The starting design is a 79-residue helical minibinder that lies against a bacterial RidA family protein, making contact through its third and fourth helices. All structures and outcomes described here are computational predictions, judged at the interface, and none is measured.

Target sequence: MKKQLIHSVDATNLGLLGSRGLRAECYRLGNFVYMTGQTGITLDGRFDTAGDPAGQARQACENIRTLMEMAGGSMSDVVKLTVYVTDLKHREAAYPVIRTFFEGNVRPCQTGIVAGLAREDLLIEIDAWGFIDDPD

Starting design: NDDDFSVVEVIFALILRAVEDPDNPEEIIKILKKFIESPDAKNSKAFIRVFKKLRKRFPDDPKKYKKAAKFLRRVFYDR

Predicted complex (target, then binder):
């Protein structure tokens, strides 16, 4: 099973509590795709969705889609989501948006959790992992 | 940055040429591989931006997008 680094980030400039230096954002491990939890922070480090839980969910899903595509798959290859929200009301804003990224497919396995996140202005974080059964 | 922008535009243009030219895209892939190192943190930003441009370029043609994305992955990951 080959380990392929898909994306990494210098976390020093992201303002995440306790996070510094180069960190993997996504690996492909044979057929599996594993990634850091995604937020409203874009893959190149911008954050334009403060106070906007639906916008943060959209950006997190856009990040996941991009990472899956960089890894050689698509959103249809995502098999598990864990959705962290800082408040239950954010869940009501986020889930309709998340659903639009999986229309026409069986939705992935899901866990929803209320939890604190690494930065006060982050309202949503979404873990994802995928399985690509494409032989190339 | 301006350097990243220039690299992104060159990669994007050559990938589009490879997708739209049915003759022999392998020459274009070979040229790109000569100029592009394997992805690391810095190269990943250019790769992400090219992917985003490709997605916007083919919104109604998923076959062309998949073909372009496959060529792009070959350039950055297939070393």
């Amino acid at each position: 099973m080959k380990k392929q680094l898909i994306h990494s980030v210098d976390a020093t400039n992201l303002g995440l509590l306790g996070s510094r230096g180069l960190r993997a954002e996504c690996y492909r491990l044979g057929n599996f795709v594993y990634m850091t939890g995604q937020t409203g922070i874009t893959l190149d480090g911008r954050f334009d969705t403060a106070g906007d839980p639906a916008g943060q969910a959209r950006q997190a899903c856009e990040n996941i889609r991009t990472l899956m595509e960089m890894a050689g798959g698509s959103m249809s290859d995502v098999v598990k989501l864990t959705v962290y929200v800082t408040d239950l009301k954010h869940r009501e804003a986020a889930y309709p948006v998340i659903r639009t990224f999986f229309e026409g497919n069986v939705r992935p396995c899901q866990t929803g959790i209320v939890a604190g996140l690494a930065r006060e202005d982050l309202l949503i974080e979404i873990d994802a992992w995928g399985f690509i059964d494409d032989p190339d | 940055n301006d350097d990243d922008f220039s690299v992104v535009e060159v990669i994007f243009a050559l990938i589009l040429r490879a997708v739209e030219d049915p003759d022999n895209p392998e020459e274009i892939i070979k040229i790109l591989k000569k100029f592009i190192e394997s992805p690391d943190a810095k190269n990943s930003k250019a790769f992400i931006r090219v992917f985003k441009k490709l997605r916007k370029r083919f919104p109604d043609d998923p076959k062309k997008y998949k073909k372009a994305a496959k060529f792009l992955r070959r350039v950055f990951y297939d070393r």

On binder helix 3, F47, I48 and F51 gather around the target's M70, and I48 also reaches target H7 and L43. Binder S44 rests against that same histidine, while R49 and R55 form salt bridges with target D44 and E69, respectively. From binder helix 4, Y65 hydrogen-bonds to target E69, R73 lies over target M70 and G72, and Y77 sits along a target strand at Q4 and I6.

## Variant 1

The binder takes F to R at position 51, R to K at position 55 and R to P at position 73, and predicted binding is reduced. The variant has no reliable placement on the target, so its new contacts are unknown. Plausibly, arginine is a poor replacement for the ring against target M70, and proline disturbs helix 4.

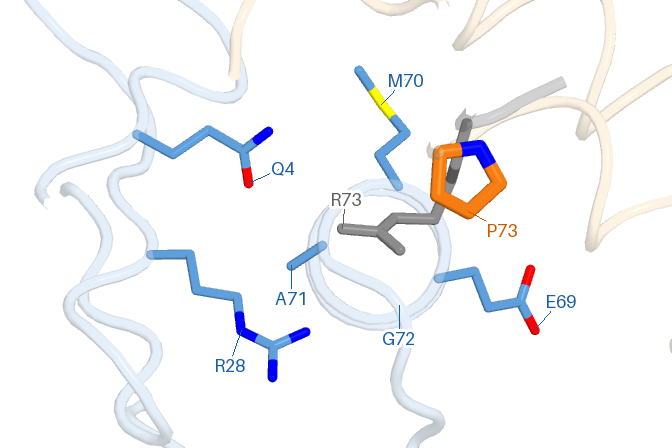
R to P at position 73, laid onto the earlier pose, with the old side chain gray, the new one orange and target residues, including M70, A71 and G72, blue. Here and below, any dashes link polar atoms that lie close in one sampled model; the text counts only contacts that most of the models share.

## Variant 2

Combining A to T at position 41, F to I at position 47 and I to E at position 48 reduces predicted binding. No dependable complex emerges. The glutamate is a likely cause, since it brings a charge to where binder I48 meets the hydrophobic target residues L43 and M70.

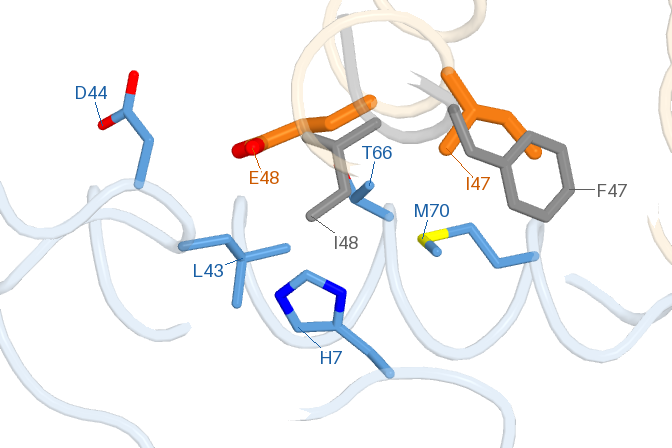
I to E at position 48 and F to I at position 47, near target H7, L43 and M70.

## Variant 3

With A to L at position 41 and I to Q at position 48, predicted binding is reduced. The binder's placement is uncertain. Its A41 only grazes the target beforehand, so suspicion falls on position 48, where even a neutral polar side chain may suit the hydrophobic surface poorly.

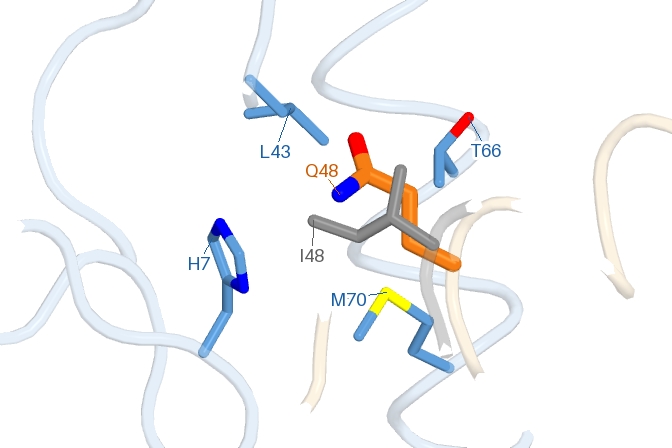
I to Q at position 48, with target H7, L43, T66 and M70.

## Variant 4

The substitutions F to A at position 47 and I to L at position 48 improve predicted binding. Binder L48 keeps the contacts with target H7, L43 and M70, while A47 only brushes M70. Elsewhere, binder S44 gains a hydrogen bond to the backbone of target S8, F51 reaches target T66, and K52 forms a salt bridge with target D44. Helix 3 may settle better with this pair, though neither substitution is tested alone. Both are carried forward in the best design so far.

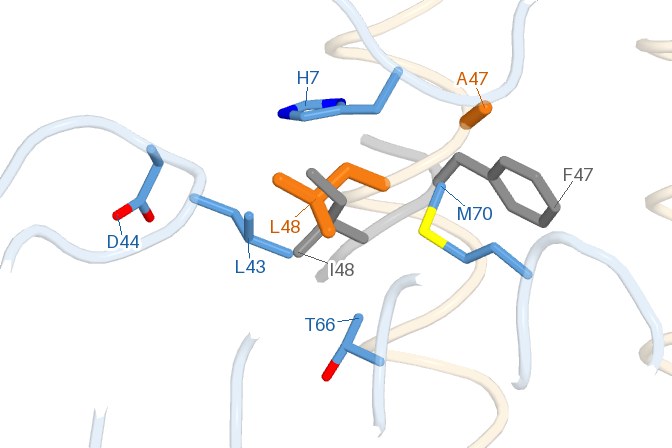
I to L at position 48 and F to A at position 47, beside target H7, L43 and M70.

## Variant 5

This variant carries D to N at position 40, R to K at position 55 and R to Y at position 73. Predicted binding is reduced. Binder K55 keeps the bonds to target T66 and E69 but no longer packs against T66. Binder Y73 hydrogen-bonds to target Q4 and R28, yet gives up the arginine's contact with target M70 and its salt bridge to D136. These losses may outweigh the new bonds.

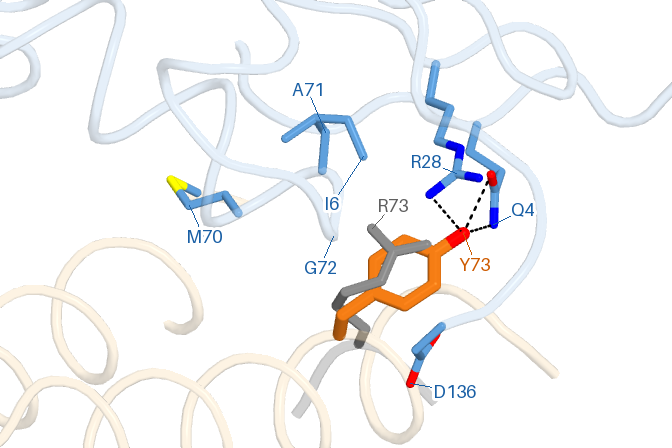
R to Y at position 73, among target Q4, R28, M70 and D136.

## Variant 6

After S to D at position 44, R to N at position 55 and D to N at position 78, predicted binding is greatly reduced. The complex cannot be modelled with confidence. The replaced residues bond to the target's S8 backbone, T66, E69 and K2, so polar links may be failing across the whole interface.

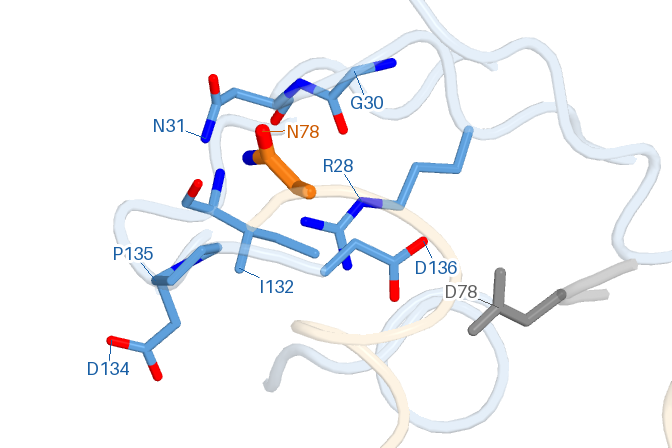
D to N at position 78, laid onto the earlier pose near target R28, D134 and D136.

## Variant 7

Together, S to T at position 44, R to A at position 73 and Y to T at position 77 reduce predicted binding. Binder T44 still touches target H7 but loses the hydrogen bond to the S8 backbone. The binder's short A73 and T77 only skim the surface, without the salt bridge to target D136 or the bonds to target Q4 and I6. Helix 4 appears to need more reach.

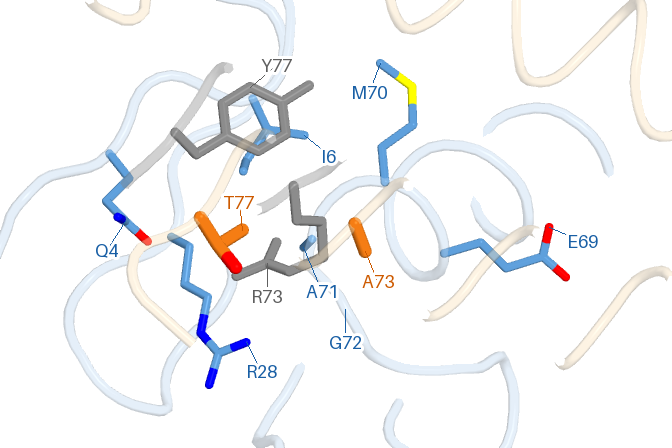
R to A at position 73 and Y to T at position 77, facing target Q4, I6 and M70.

## Variant 8

Here the substitutions are A to N at position 41, A to D at position 47 and F to E at position 51, and predicted binding is sharply reduced. No trustworthy arrangement is found. Binder F51 normally covers target T66, E69 and M70, so removing its ring and adding acids probably costs packing and invites repulsion from E69.

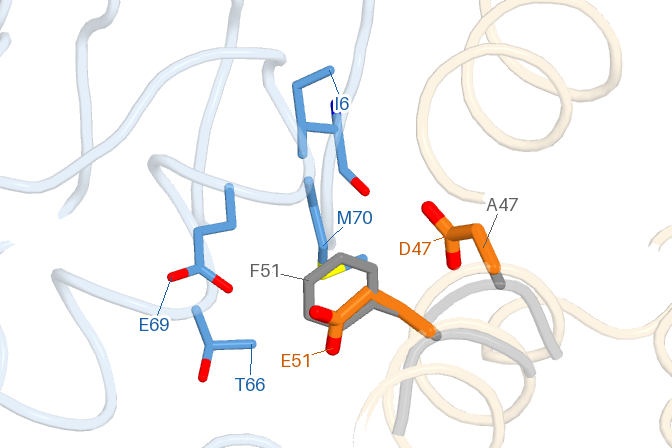
F to E at position 51 and A to D at position 47, laid onto the earlier pose by target T66, E69 and M70.

## Variant 9

Changing R to Y at position 55, Y to H at position 65 and D to Y at position 78 greatly reduces predicted binding. The new contacts are too uncertain to read. Binder R55 and Y65 both bond to target E69, and replacing them together may leave that acid without a good partner.

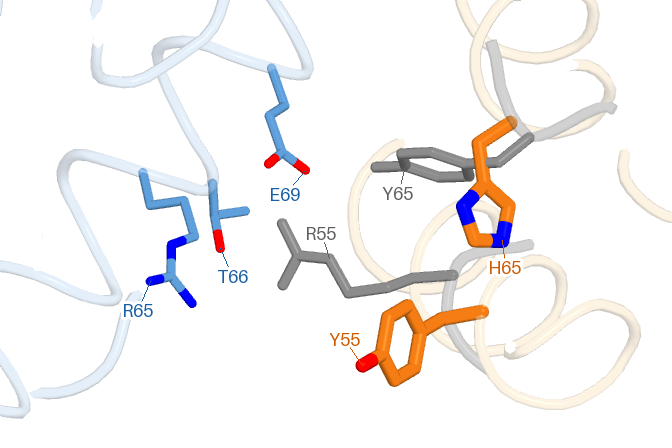
R to Y at position 55 and Y to H at position 65, laid onto the earlier pose beside target R65, T66 and E69.

## Variant 10

With E to D at position 26, A to T at position 46 and A to V at position 69, predicted binding is greatly improved. None of the original residues has a steady target contact, and of the new ones only V69 grazes target E69. Binder S44 gains packing against target S8, while R55 comes near the like-charged target R65. The contacts do not explain so large a gain. All three substitutions join the best design so far.

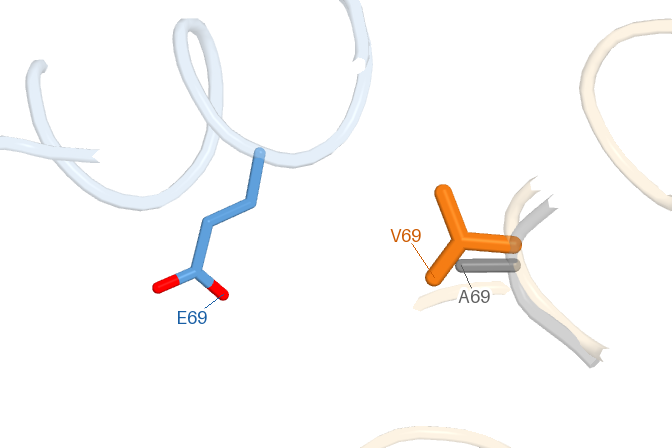
A to V at binder position 69, next to target E69.

## Variant 11

The binder takes S to L at position 44, R to L at position 73 and Y to N at position 77, and predicted binding is strongly reduced. It finds no reliable seat on the target. In the best design so far, S44 hydrogen-bonds to target H7 and the S8 backbone, and R73 to target Q4 and the backbone of M70 and A71. Leucine side chains cannot make such bonds, which may compound the loss of the ring at position 77.

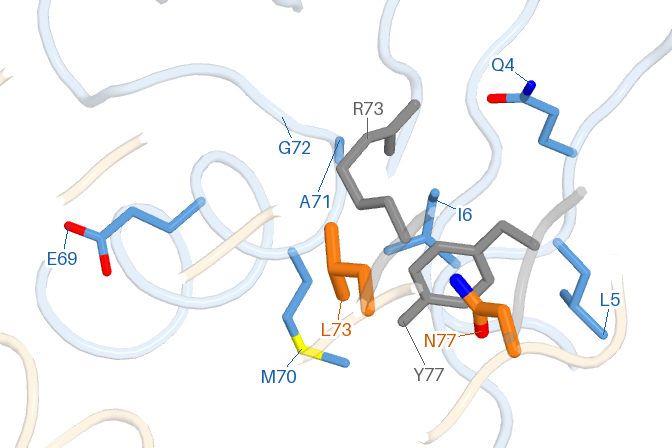
R to L at position 73 and Y to N at position 77, with target Q4, I6 and M70.

## Variant 12

Pairing L to R at position 48 with R to Q at position 73 greatly reduces predicted binding. The bound arrangement is unresolved. Binder R48 would put a charge against target L43 and M70, and Q73 cannot keep the salt bridge to target D136, so either could contribute.

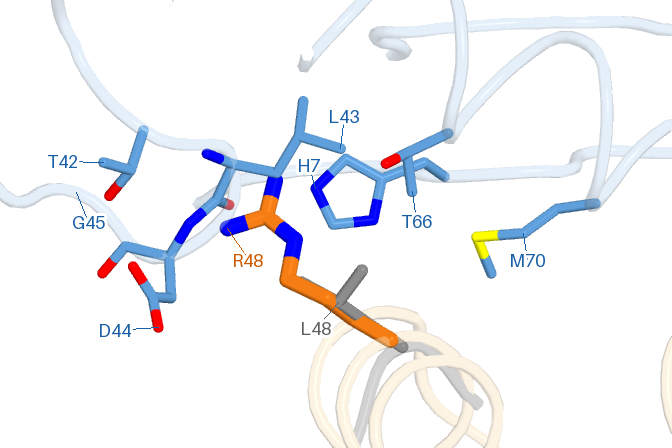
L to R at position 48, laid onto the earlier pose among target H7, L43, D44 and M70.

## Variant 13

After R to N at position 55, R to I at position 73 and D to T at position 78, predicted binding is much reduced. No convincing complex is predicted. The substitutions remove the charges that pair with target E69, D136 and K2, a plausible cause, although their separate shares are unknown.

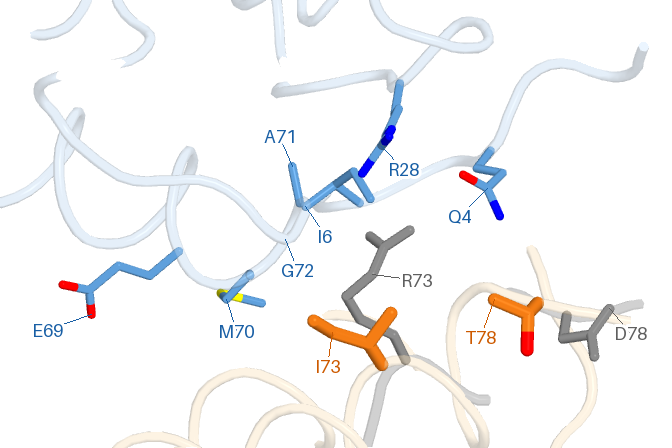
R to I at position 73 and D to T at position 78, with target Q4, R28 and M70.

## Variant 14

This variant combines L to T at position 48, K to R at position 52 and Y to I at position 77. Predicted binding is greatly reduced. Binder T48 holds target L43 but loses H7 and M70, and R52 sits near the positive target R46 instead of pairing with D44. Binder I77 still packs but lacks the hydrogen bond to the target's I6 backbone. New contacts from binder A41 to target V9 and D10 apparently do not compensate.

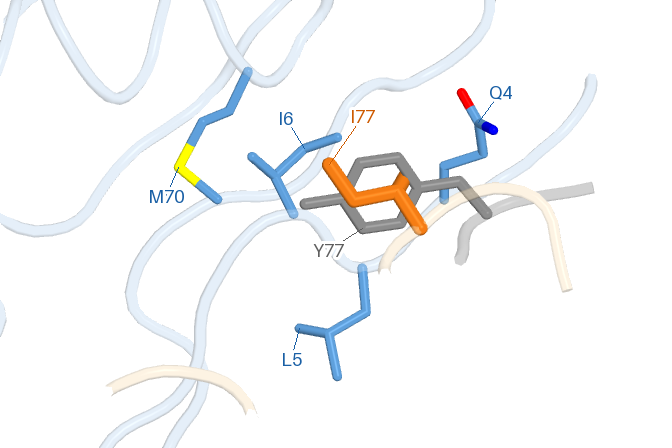
Y to I at position 77, against target Q4, L5, I6 and M70.

## Variant 15

Substituting L to R at position 48, R to H at position 55 and Y to L at position 77 sharply reduces predicted binding. As with the earlier arginine at position 48, the binder cannot be placed reliably. Charge on the hydrophobic patch is again suspect, but the binder's usual partners for target E69 and I6 are also gone.

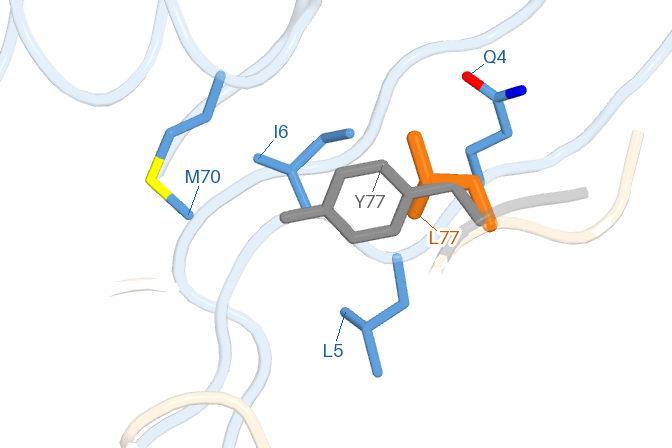
Y to L at position 77, laid onto the earlier pose by target Q4, L5, I6 and M70.

## Variant 16

With F to Y at position 51, Y to E at position 65 and Y to W at position 77, predicted binding is greatly reduced. Both new rings remain engaged: Y51 adds a hydrogen bond to target E69, and W77 bonds to the backbone of target L5 instead of I6. Binder E65, however, replaces a hydrogen bond to target E69 with a nearby like charge, and R55 loses its bond to target T66. Repulsion is a likely contributor.

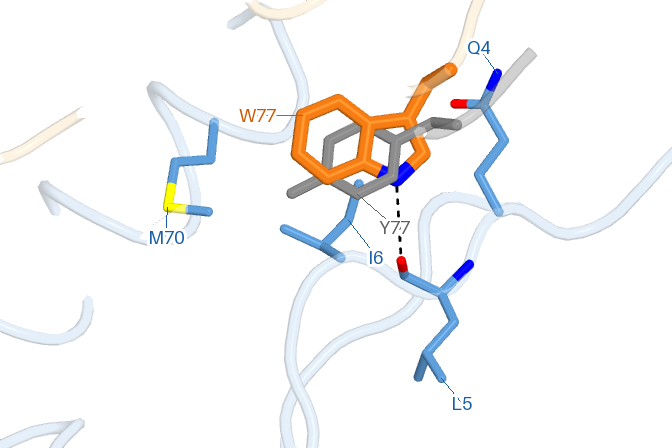
Y to W at position 77, alongside target Q4, L5, I6 and M70.

## Variant 17

The pair N to K at position 24 and Y to D at position 77 strongly reduces predicted binding. The variant's position on the target is uncertain. Binder N24 has no lasting target contact, which points toward position 77, where a small acid is unlikely to match a ring lying across target Q4, L5 and I6.

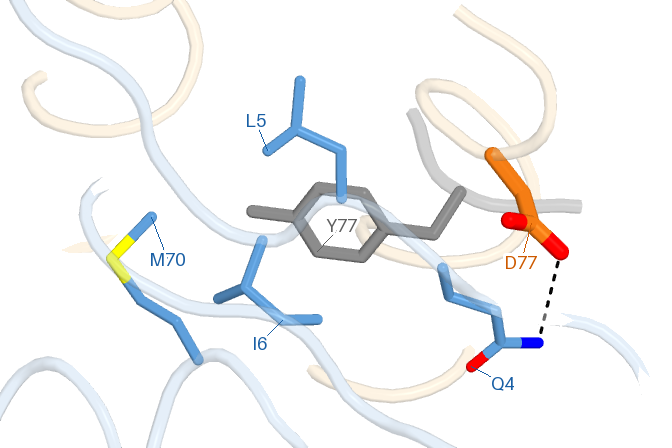
Y to D at position 77, near target Q4, L5, I6 and M70.

## Variant 18

The binder takes F to D at position 5, P to H at position 39 and R to K at position 74, and predicted binding is improved. None of these positions contacts the target steadily, before or after. Binder S44 trades its hydrogen bond to target H7 for packing there and a further bond to S8. Binder D78 loses its salt bridge with target K2, and K52 nears target R46. These mixed shifts leave the gain unexplained. All three substitutions are kept.

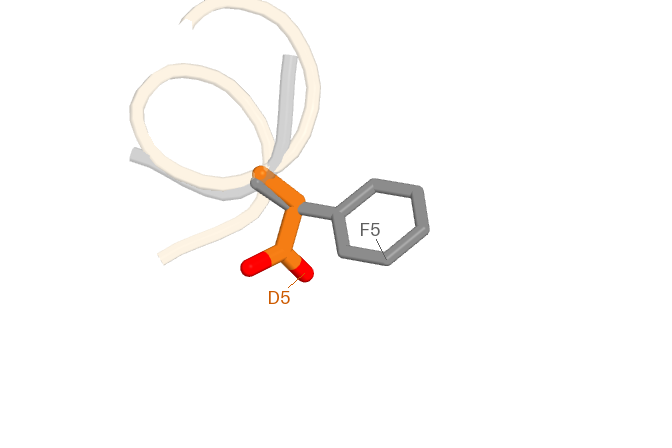
F to D at position 5, with no target residue close enough to draw.

## What the target favors

Variant 18 is the best design overall, combining the substitutions of variants 4, 10 and 18. Its interface is modelled with confidence, and predicted binding is greatly improved over the start.

Final design: NDDDDSVVEVIFALILRAVEDPDNPDEIIKILKKFIESHDAKNSKTALRVFKKLRKRFPDDPKKYKKAVKFLRKVFYDR

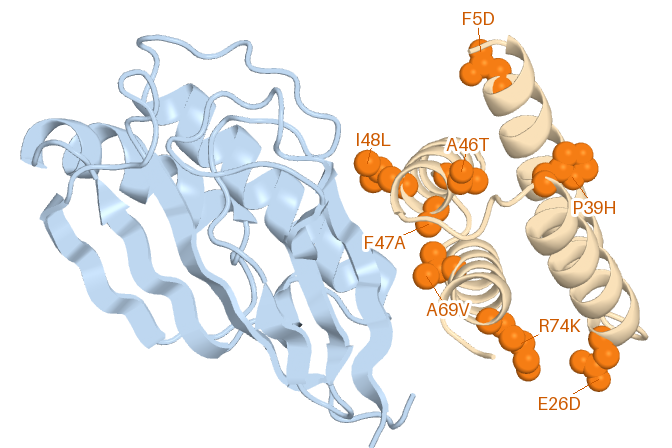
The final complex, with the target pale blue, the binder pale orange and side chains that differ from the start as orange spheres.

The predictions favor a hydrophobic center over target M70, with binder L48 extending to target H7 and L43, and F51 covering target T66 and E69. Alongside L48, alanine suffices at position 47. On helix 4, they favor tyrosine at position 77, which both packs along the target strand and bonds to its backbone.

Around that center, the favored side chains are polar: a small S44 by target H7 and S8, K52 for target D44, R55 and the hydrogen-bonding Y65 for target E69, and a long R73 reaching target Q4, D136 and the backbone of M70 and A71. The salt bridge from binder D78 appears dispensable.

The predictions argue against polar or charged residues at position 48, charge at 51, an acid facing target E69, and smaller replacements at 73 or 77. Because every variant changes several residues, these preferences are inferences. Positions with little or no target contact also deserve attention, since predicted binding can improve there while the main interface residues stay as they are.